Nanobody variants against a plant alpha-galactosidase

A helical lysine, with its long nonpolar stem and charged tip, was the most distinctive residue of the site considered here. It belonged to the target, an alpha-galactosidase from a flowering plant, and the binder was a nanobody of 118 residues. Every structure and binding effect below was computed rather than measured.

Target sequence, possibly a single domain of the enzyme: GDLHPALWGGKVGNSWRNTIDIQDKWESMISRADQNEVYADLARPGGWNDPDMLEVGNGGMTKDEYIVHFSLWAISKAPLIIGCDVRNLSNDTKEILANKEVIDVNQDKLGIQGKKVRMQGDLEVWAGPLSGYRVALVLLNRDSTKIEMTVLWEDICIPPNSLVEARDLWEHKTLKTRFEGNLTATVNSHACKMYVLKPTA

Starting nanobody: QVQLVESGGGLVQAGGSLRLSCAASGFIDSIALTAWFRRAPGKEREFVAAIFWQSGLTFYTDSVKGRFTISRDHAKNTVSLQMNSLRPEDTAVYYCATSLYNDDYAYWGQGTRVTVSA

The predicted pose of the binder on its target:
């Protein structure tokens, strides 16, 4: 297996683009996330030779949809190549691109891509292992309504009786609850929750 | 308010290297990102590279990609631009600038001159 170089943390530059793509839309972004997930196991090491750019801040999606975009690219270990004009960033775009906790998932030294581990209609659970016996988790709601989503430890390779600490990466807080067997969160339409899970013993 | 001081400019032959530094002081907690811009004689100022302070995410203009590396040092409150494989067309005055979360490129340094001879 190949060890891939890191593309973040100041070691590898991102390209800048001055144009807004006609694919700066939810359906285009989510379709590319689906395609990237399918090819992850098949196209190494050339699978990212022409990676999809991050459309964050280009104006065709909502803030929540851009958070989904960034979160899915991060958990998938995709190269984080910025497709927006860095000279004119909105406050929301700066907040999203500045999220170090999400970047740390993308840069985790194990380098193992997260994948869809469960789908039920428009509700998807994405997960992948991180160094230090942690698990990255994205709860993605592709539906048009706010929905409660539940992930089971059996779907994400955590022993069912493990007591788990959850770090919410977009709220920048460790949840007070210690979870056993599953985690439930409310997820807005076209939005996600992103966590790092750590079994506590 | 943020004050920025560039250093590290000079004269270098083509193919050589220079390292520019941008030291920040003042109310630095509000800095979202720091960027380098350059202005060649007779030309408009152009973007070169940027780095987000917290995440470390970097951006480069195409003409410098692979040759320049931007980095940050939180302990010294500095952003550096390592410039390798320099070309005569890199000759310019280089400026660092900071964006606050609510104010794009609000603060600028005075500039440091880089001259690349053939």

Numbering ran sequentially along each chain and followed no antibody scheme. All mutations were in the binder, in its three binding loops, CDR1 to CDR3. Each variant was built on and compared with the baseline, the best design up to that point. The first baseline was the starting nanobody, which could not be placed reliably on the target.

Variant 1. Ala32Ser added a hydroxyl to a CDR1 residue with no established target partner. In the calculations, Ala32Ser appeared to compromise binding, and it was dropped. The variant's placement was also uncertain, so no contact explained the loss.

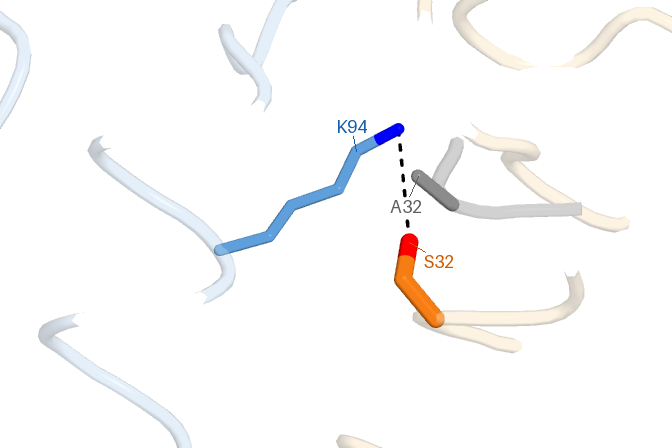
Ala32Ser is shown with target Lys94; in the close-ups, the old side chain is gray, the new one orange and target residues blue. The close-ups each come from a single predicted structure, whose polar contacts are dashed; some don't hold up in repeat predictions, and the text doesn't count them.

Variant 2. Ser55Ile replaced a small polar CDR2 residue, whose contacts were undetermined, with a branched hydrophobic one. Had the binder taken on Ser55Ile, the predicted result would have been a loss of binding. No dependable pose emerged to show why, and the serine stayed.

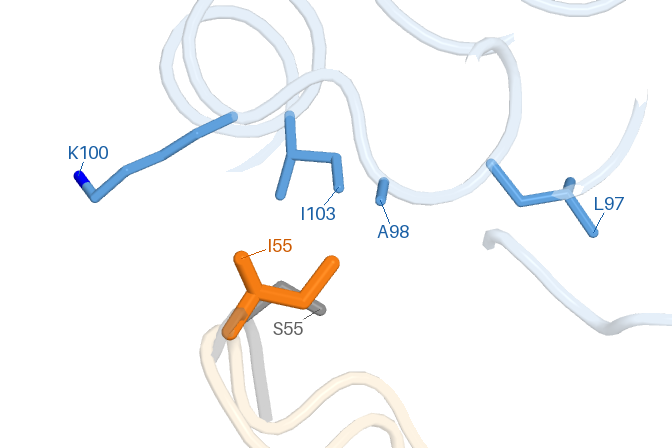
Ser55Ile is shown with target Leu97, Ala98, Lys100 and Ile103.

Variant 3. Tyr105His put a smaller, more polar ring in CDR3, where the tyrosine's partners were likewise unresolved. Modelled binding strength seemed lower than for the baseline. The histidine could not be assigned contacts either, which left the cause open, and the tyrosine was retained.

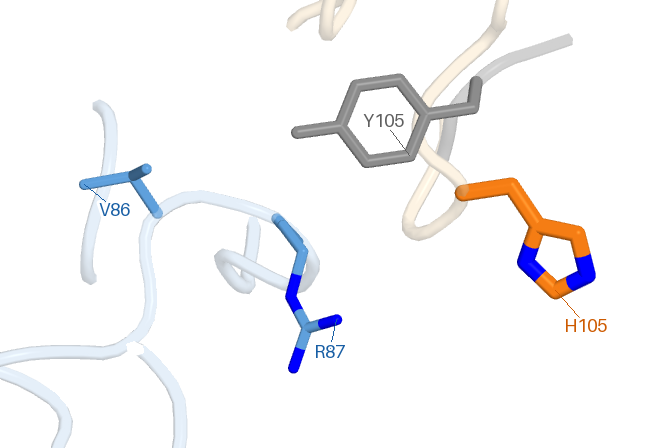
Tyr105His is shown with target Val86 and Arg87.

Variant 4. Thr58Leu/Ser99Tyr/Asn102Glu changed one CDR2 and two CDR3 residues, none with known contacts. With the baseline as reference, predicted affinity decreased. The complex remained poorly defined, so neither the added bulk nor the new charge could be singled out, and the set was discarded.

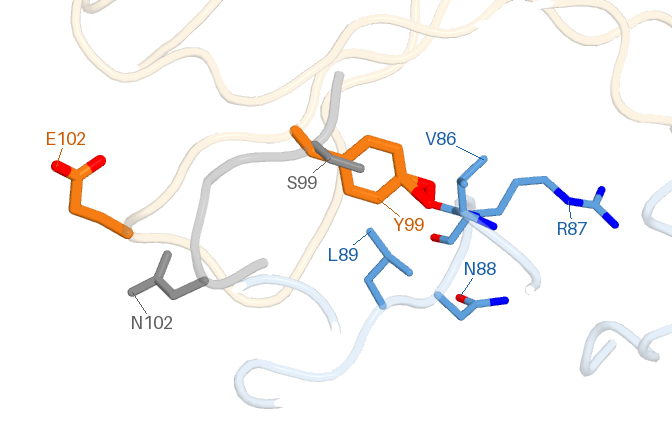
Ser99Tyr/Asn102Glu is shown with target Val86, Arg87, Asn88 and Leu89.

Variant 5. Thr58Leu was then made alone, again without a clear view of what the threonine touched. Variant and baseline were predicted to bind about the same, and the baseline stood. There was still no reliable pose, but the comparison suggested that the previous loss involved one or both CDR3 mutations.

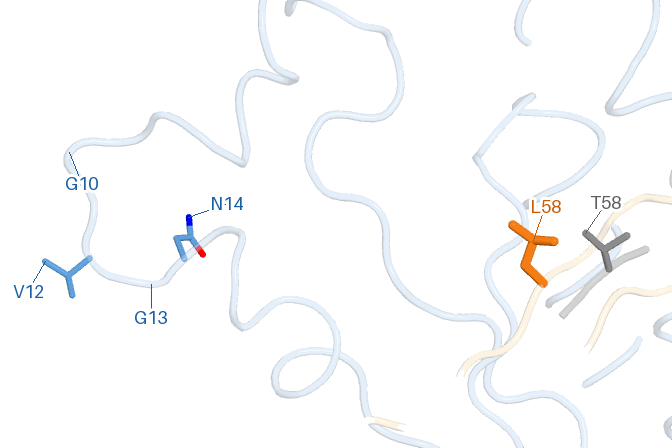
Thr58Leu is shown with target Gly10, Val12, Gly13 and Asn14.

Variant 6. Gln54Ser shortened a polar CDR2 side chain that had no assignable partner. For this variant, the modelled interface bound better. The nanobody now took up a credible pose, with Ser54 hydrogen bonding to the backbone of target Ala98. A short side chain probably let the loop approach the helix more closely than glutamine had allowed. Gln54Ser was carried forward.

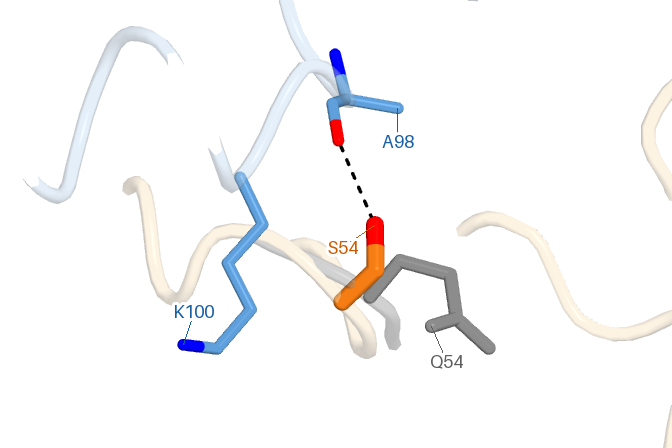
Gln54Ser is shown with target Ala98 and Lys100.

Variant 7. Tyr105Gly removed a CDR3 side chain that hydrogen bonded to the backbone of target Val86 and lay against Arg87. In the prediction, it appeared to compromise binding severely and was rejected. The pose became uncertain, plausibly because glycine offered neither a ring to cover the arginine nor a hydroxyl to reach the backbone. The earlier histidine result also fitted a need for tyrosine's reach.

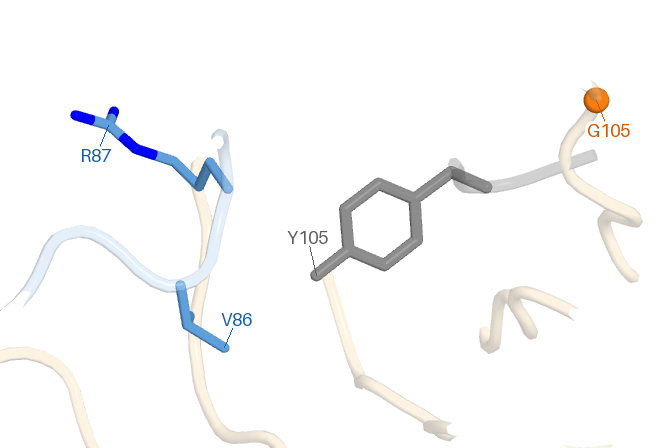
Tyr105Gly is shown with target Val86 and Arg87.

Variant 8. Ser54Asp put a carboxylate in place of the hydroxyl bonded to the backbone of target Ala98. Had the binder adopted it, the expected result would have been a large loss of binding, so Ser54 stayed. No trustworthy pose remained. Aspartate normally cannot donate a side-chain hydrogen bond to a backbone carbonyl, and glutamine can but is longer, so the position seemed to favor a short donor.

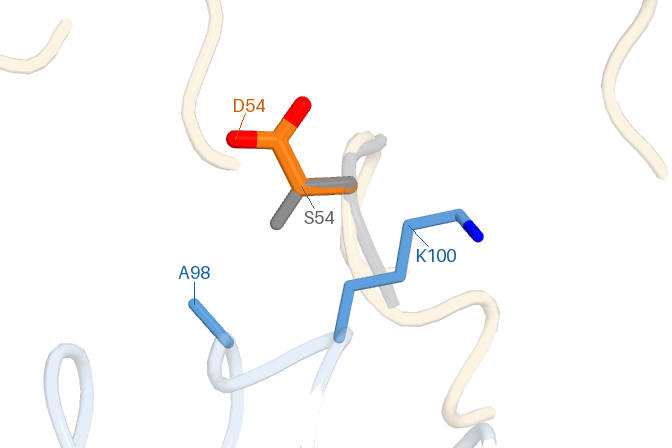
Ser54Asp is shown with target Ala98 and Lys100.

Variant 9. Ser55Asn enlarged the neighboring serine, which hydrogen bonded to the backbone of target Leu97 and rested on Ala98. Computed binding strength seemed far lower than for the baseline, which was kept. The variant could not be positioned with confidence. Since polar asparagine and nonpolar isoleucine had both fared poorly, limited room was a likelier cause than polarity.

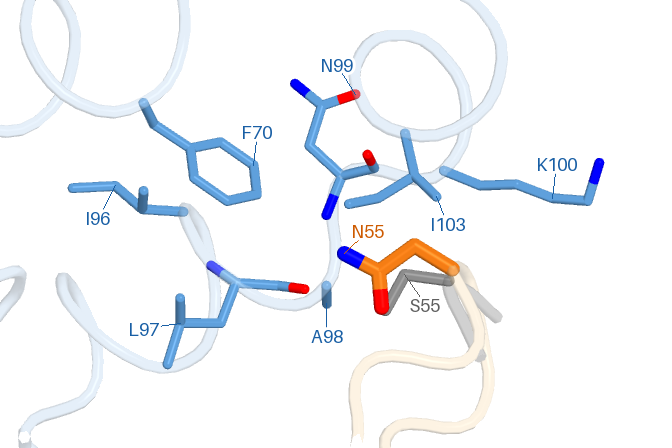
Ser55Asn is shown with target residues including Leu97, Ala98, Asn99 and Lys100.

Variant 10. Leu57Val trimmed a CDR2 side chain that sat on a hydrophobic patch formed by target Ile82, Leu97 and Ile103. Relative to the baseline, predicted affinity decreased sharply, and the leucine was kept. The binding arrangement was no longer clear. Valine, though also hydrophobic, is shorter and branches nearer the backbone, so it may have failed to reach the patch.

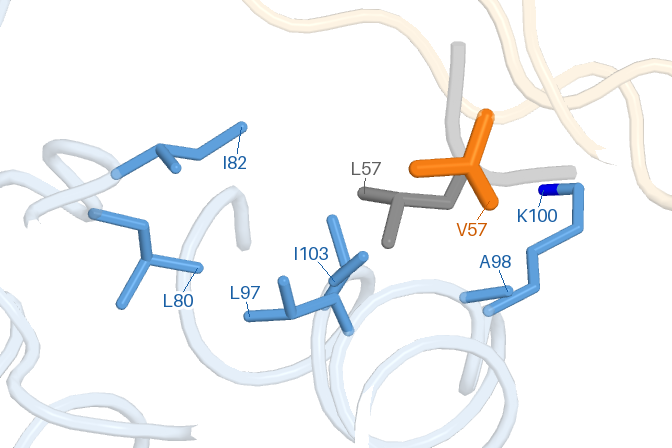
Leu57Val is shown with target residues including Ile82, Leu97 and Ile103.

Variant 11. Leu57Ser/Phe59Ile/Tyr101Arg altered that leucine, CDR2 Phe59, which touched target Ile82 and Val86, and CDR3 Tyr101, which leaned on target Lys94 and Ala98. Against the baseline, the variant was predicted to bind much more weakly and was set aside. It had no settled pose. Lost hydrophobic surface and a positive charge beside the lysine were both plausible causes, but they could not be separated.

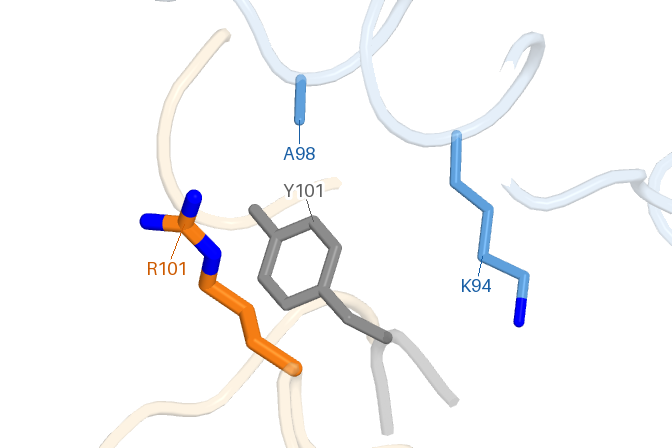
Tyr101Arg is shown with target Lys94 and Ala98.

Variant 12. Leu100Gly removed the side chain of a CDR3 residue whose only contact was a hydrogen bond from its own backbone to target Lys94. For this variant, the computed interface bound far better. Gly100 kept that bond, and new contacts appeared elsewhere: binder Ser99 hydrogen bonded to target Lys94, the backbone of binder Tyr101 bonded to target Asn91, and binder Ser55 met target Lys100. Glycine's flexibility, or simply the loss of bulk, probably let the loop settle around Lys94. Leu100Gly joined the baseline.

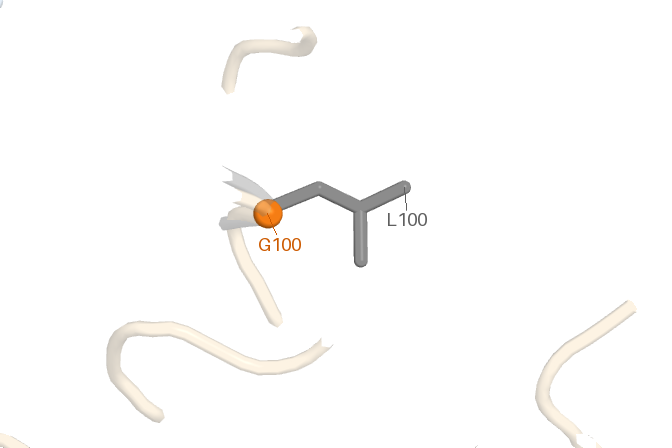
Leu100Gly is shown with no target residue near enough to be drawn.

Variant 13. Ile28Thr/Tyr101Leu/Tyr105Gly changed a CDR1 isoleucine that had no consistent contact, along with two CDR3 tyrosines. Tyr101 had engaged target Asn91, Lys94 and Ala98, and Tyr105 had engaged target Val86 and Arg87. In the calculations, the combination appeared to compromise binding badly, and it was dropped. No reliable pose survived. Tyr105Gly had been very damaging alone and may have sufficed, leaving the effects of the other two unknown.

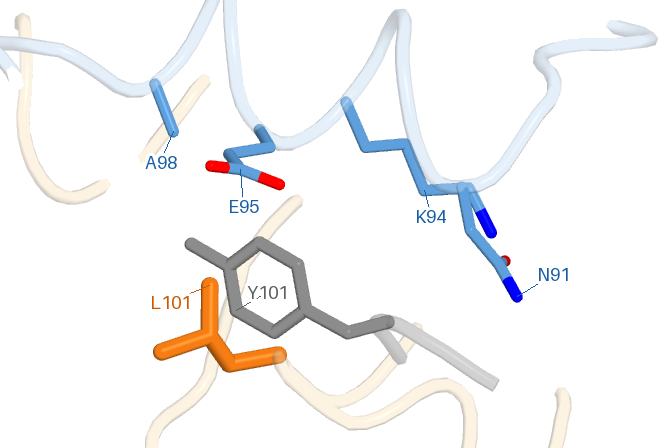
Tyr101Leu is shown with target Asn91, Lys94, Glu95 and Ala98.

Variant 14. Asn102Phe placed an aromatic ring at a CDR3 position that only grazed target Asn91. Had the binder taken it on, the predicted result would have been a loss of binding. The ring did pack against Asn91, but the hydrogen bond between that residue and the backbone of binder Tyr101 disappeared. The new contact apparently did not repay the disturbance to the loop, and the baseline was unchanged.

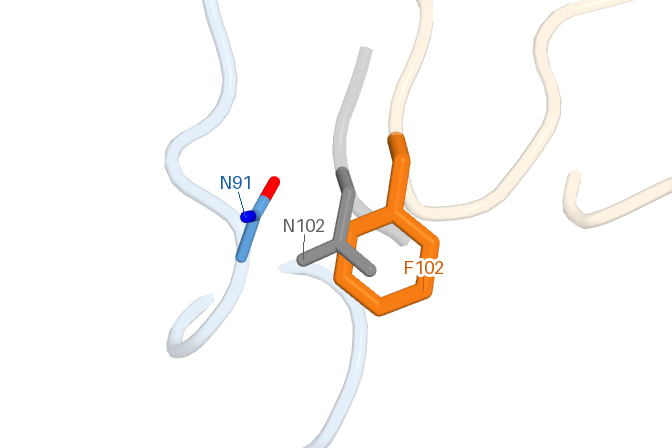
Asn102Phe is shown with target Asn91.

Variant 15. Tyr101Phe/Asn102Ser/Asp104Asn made three conservative changes in CDR3. Tyr101 had rested on target Lys94 and Ala98, with its backbone bonded to Asn91. Asn102 had brushed target Asn91, and Asp104 had made only slight contact with target Arg87, Asn88 and Lys94. Modelled binding strength seemed higher than for the baseline. Asn104 now hydrogen bonded to target Asn88 and to the backbone of Leu89, Phe101 preserved the ring packing, and Ser102 lightly touched target Asn91 and Lys94. The bonds from binder position 101 to Asn91 and from binder Ser99 to Lys94 were lost. The new amide's ability to donate hydrogen bonds may have outweighed those losses, but no variant isolated it. All three mutations were carried forward.

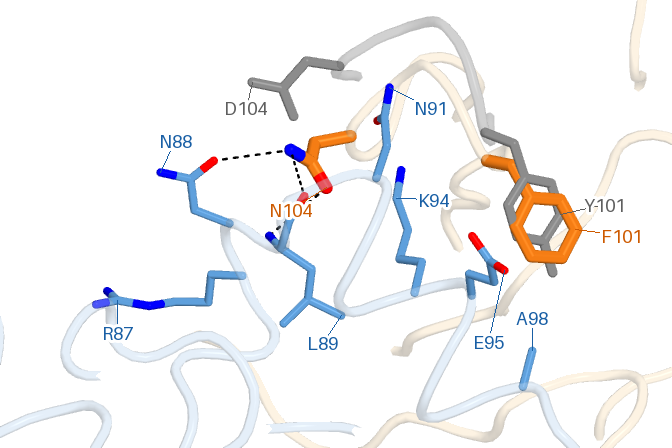
Tyr101Phe/Asp104Asn is shown with target residues including Asn88, Leu89, Lys94 and Ala98.

Variant 16. Phe52Gly removed a CDR2 ring nestled among target Leu89, Lys94, Leu97 and Ala98. With the baseline as reference, computed affinity decreased steeply, and Phe52 was retained. The nanobody could no longer be placed securely. The ring had probably filled the nonpolar center of the interface, bridging the target's loop and helix.

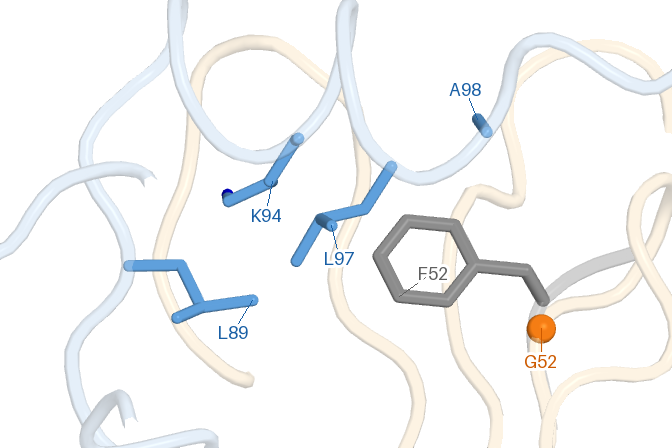
Phe52Gly is shown with target Leu89, Lys94, Leu97 and Ala98.

Variant 17. Ser55Phe introduced a large ring where serine bonded to the backbone of target Leu97 and touched Ala98 and Lys100. Against the baseline, the variant was predicted to bind far more weakly and was rejected. It lacked a dependable pose. Like isoleucine and asparagine, phenylalanine was presumably too large for a position so close to the target backbone.

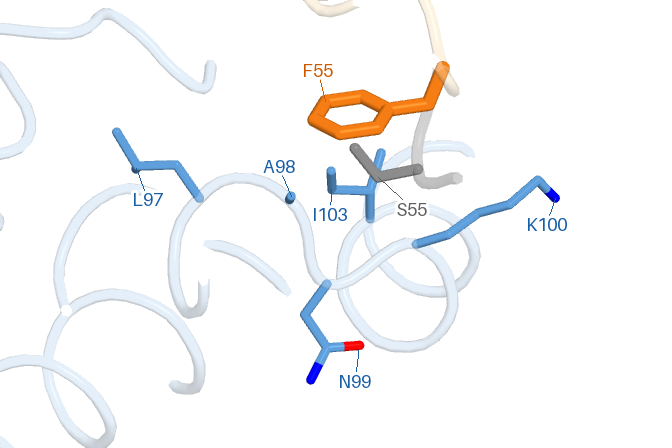
Ser55Phe is shown with target Leu97, Ala98, Asn99, Lys100 and Ile103.

The best design overall was variant 15, which carried Gln54Ser/Leu100Gly/Tyr101Phe/Asn102Ser/Asp104Asn. It was predicted to bind far better than the starting nanobody, although confidence in its modelled interface was only moderate.

Final nanobody: QVQLVESGGGLVQAGGSLRLSCAASGFIDSIALTAWFRRAPGKEREFVAAIFWSSGLTFYTDSVKGRFTISRDHAKNTVSLQMNSLRPEDTAVYYCATSGFSDNYAYWGQGTRVTVSA

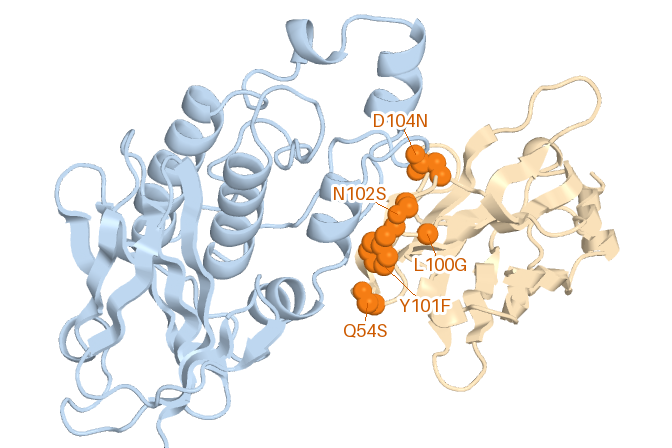
The whole final complex is shown with the target pale blue, the binder pale orange and the side chains that differ from the start as orange spheres.

Taken together, the predictions favored a binder that surrounded target Lys94. Binder Leu33, Phe52 and Phe101 packed against it, while the backbones of Gly100 and Asp103 hydrogen bonded to it, and glycine served much better than leucine at position 100. The adjoining hydrophobic surface, including target Ile82, Val86, Leu89 and Leu97, called for a ring at binder position 52 and the reach of leucine at 57. Binder Phe59 and framework Phe47 extended that cover, although neither was tested alone.

The predictions also favored side chains that could bond to exposed target backbone: small serines at binder positions 54 and 55, tyrosine at 105 and, less certainly, asparagine at 104. They disfavored a long or acidic residue at 54, anything bulkier than serine at 55, a large ring at 102, and smaller side chains in place of Phe52, Leu57 or Tyr105.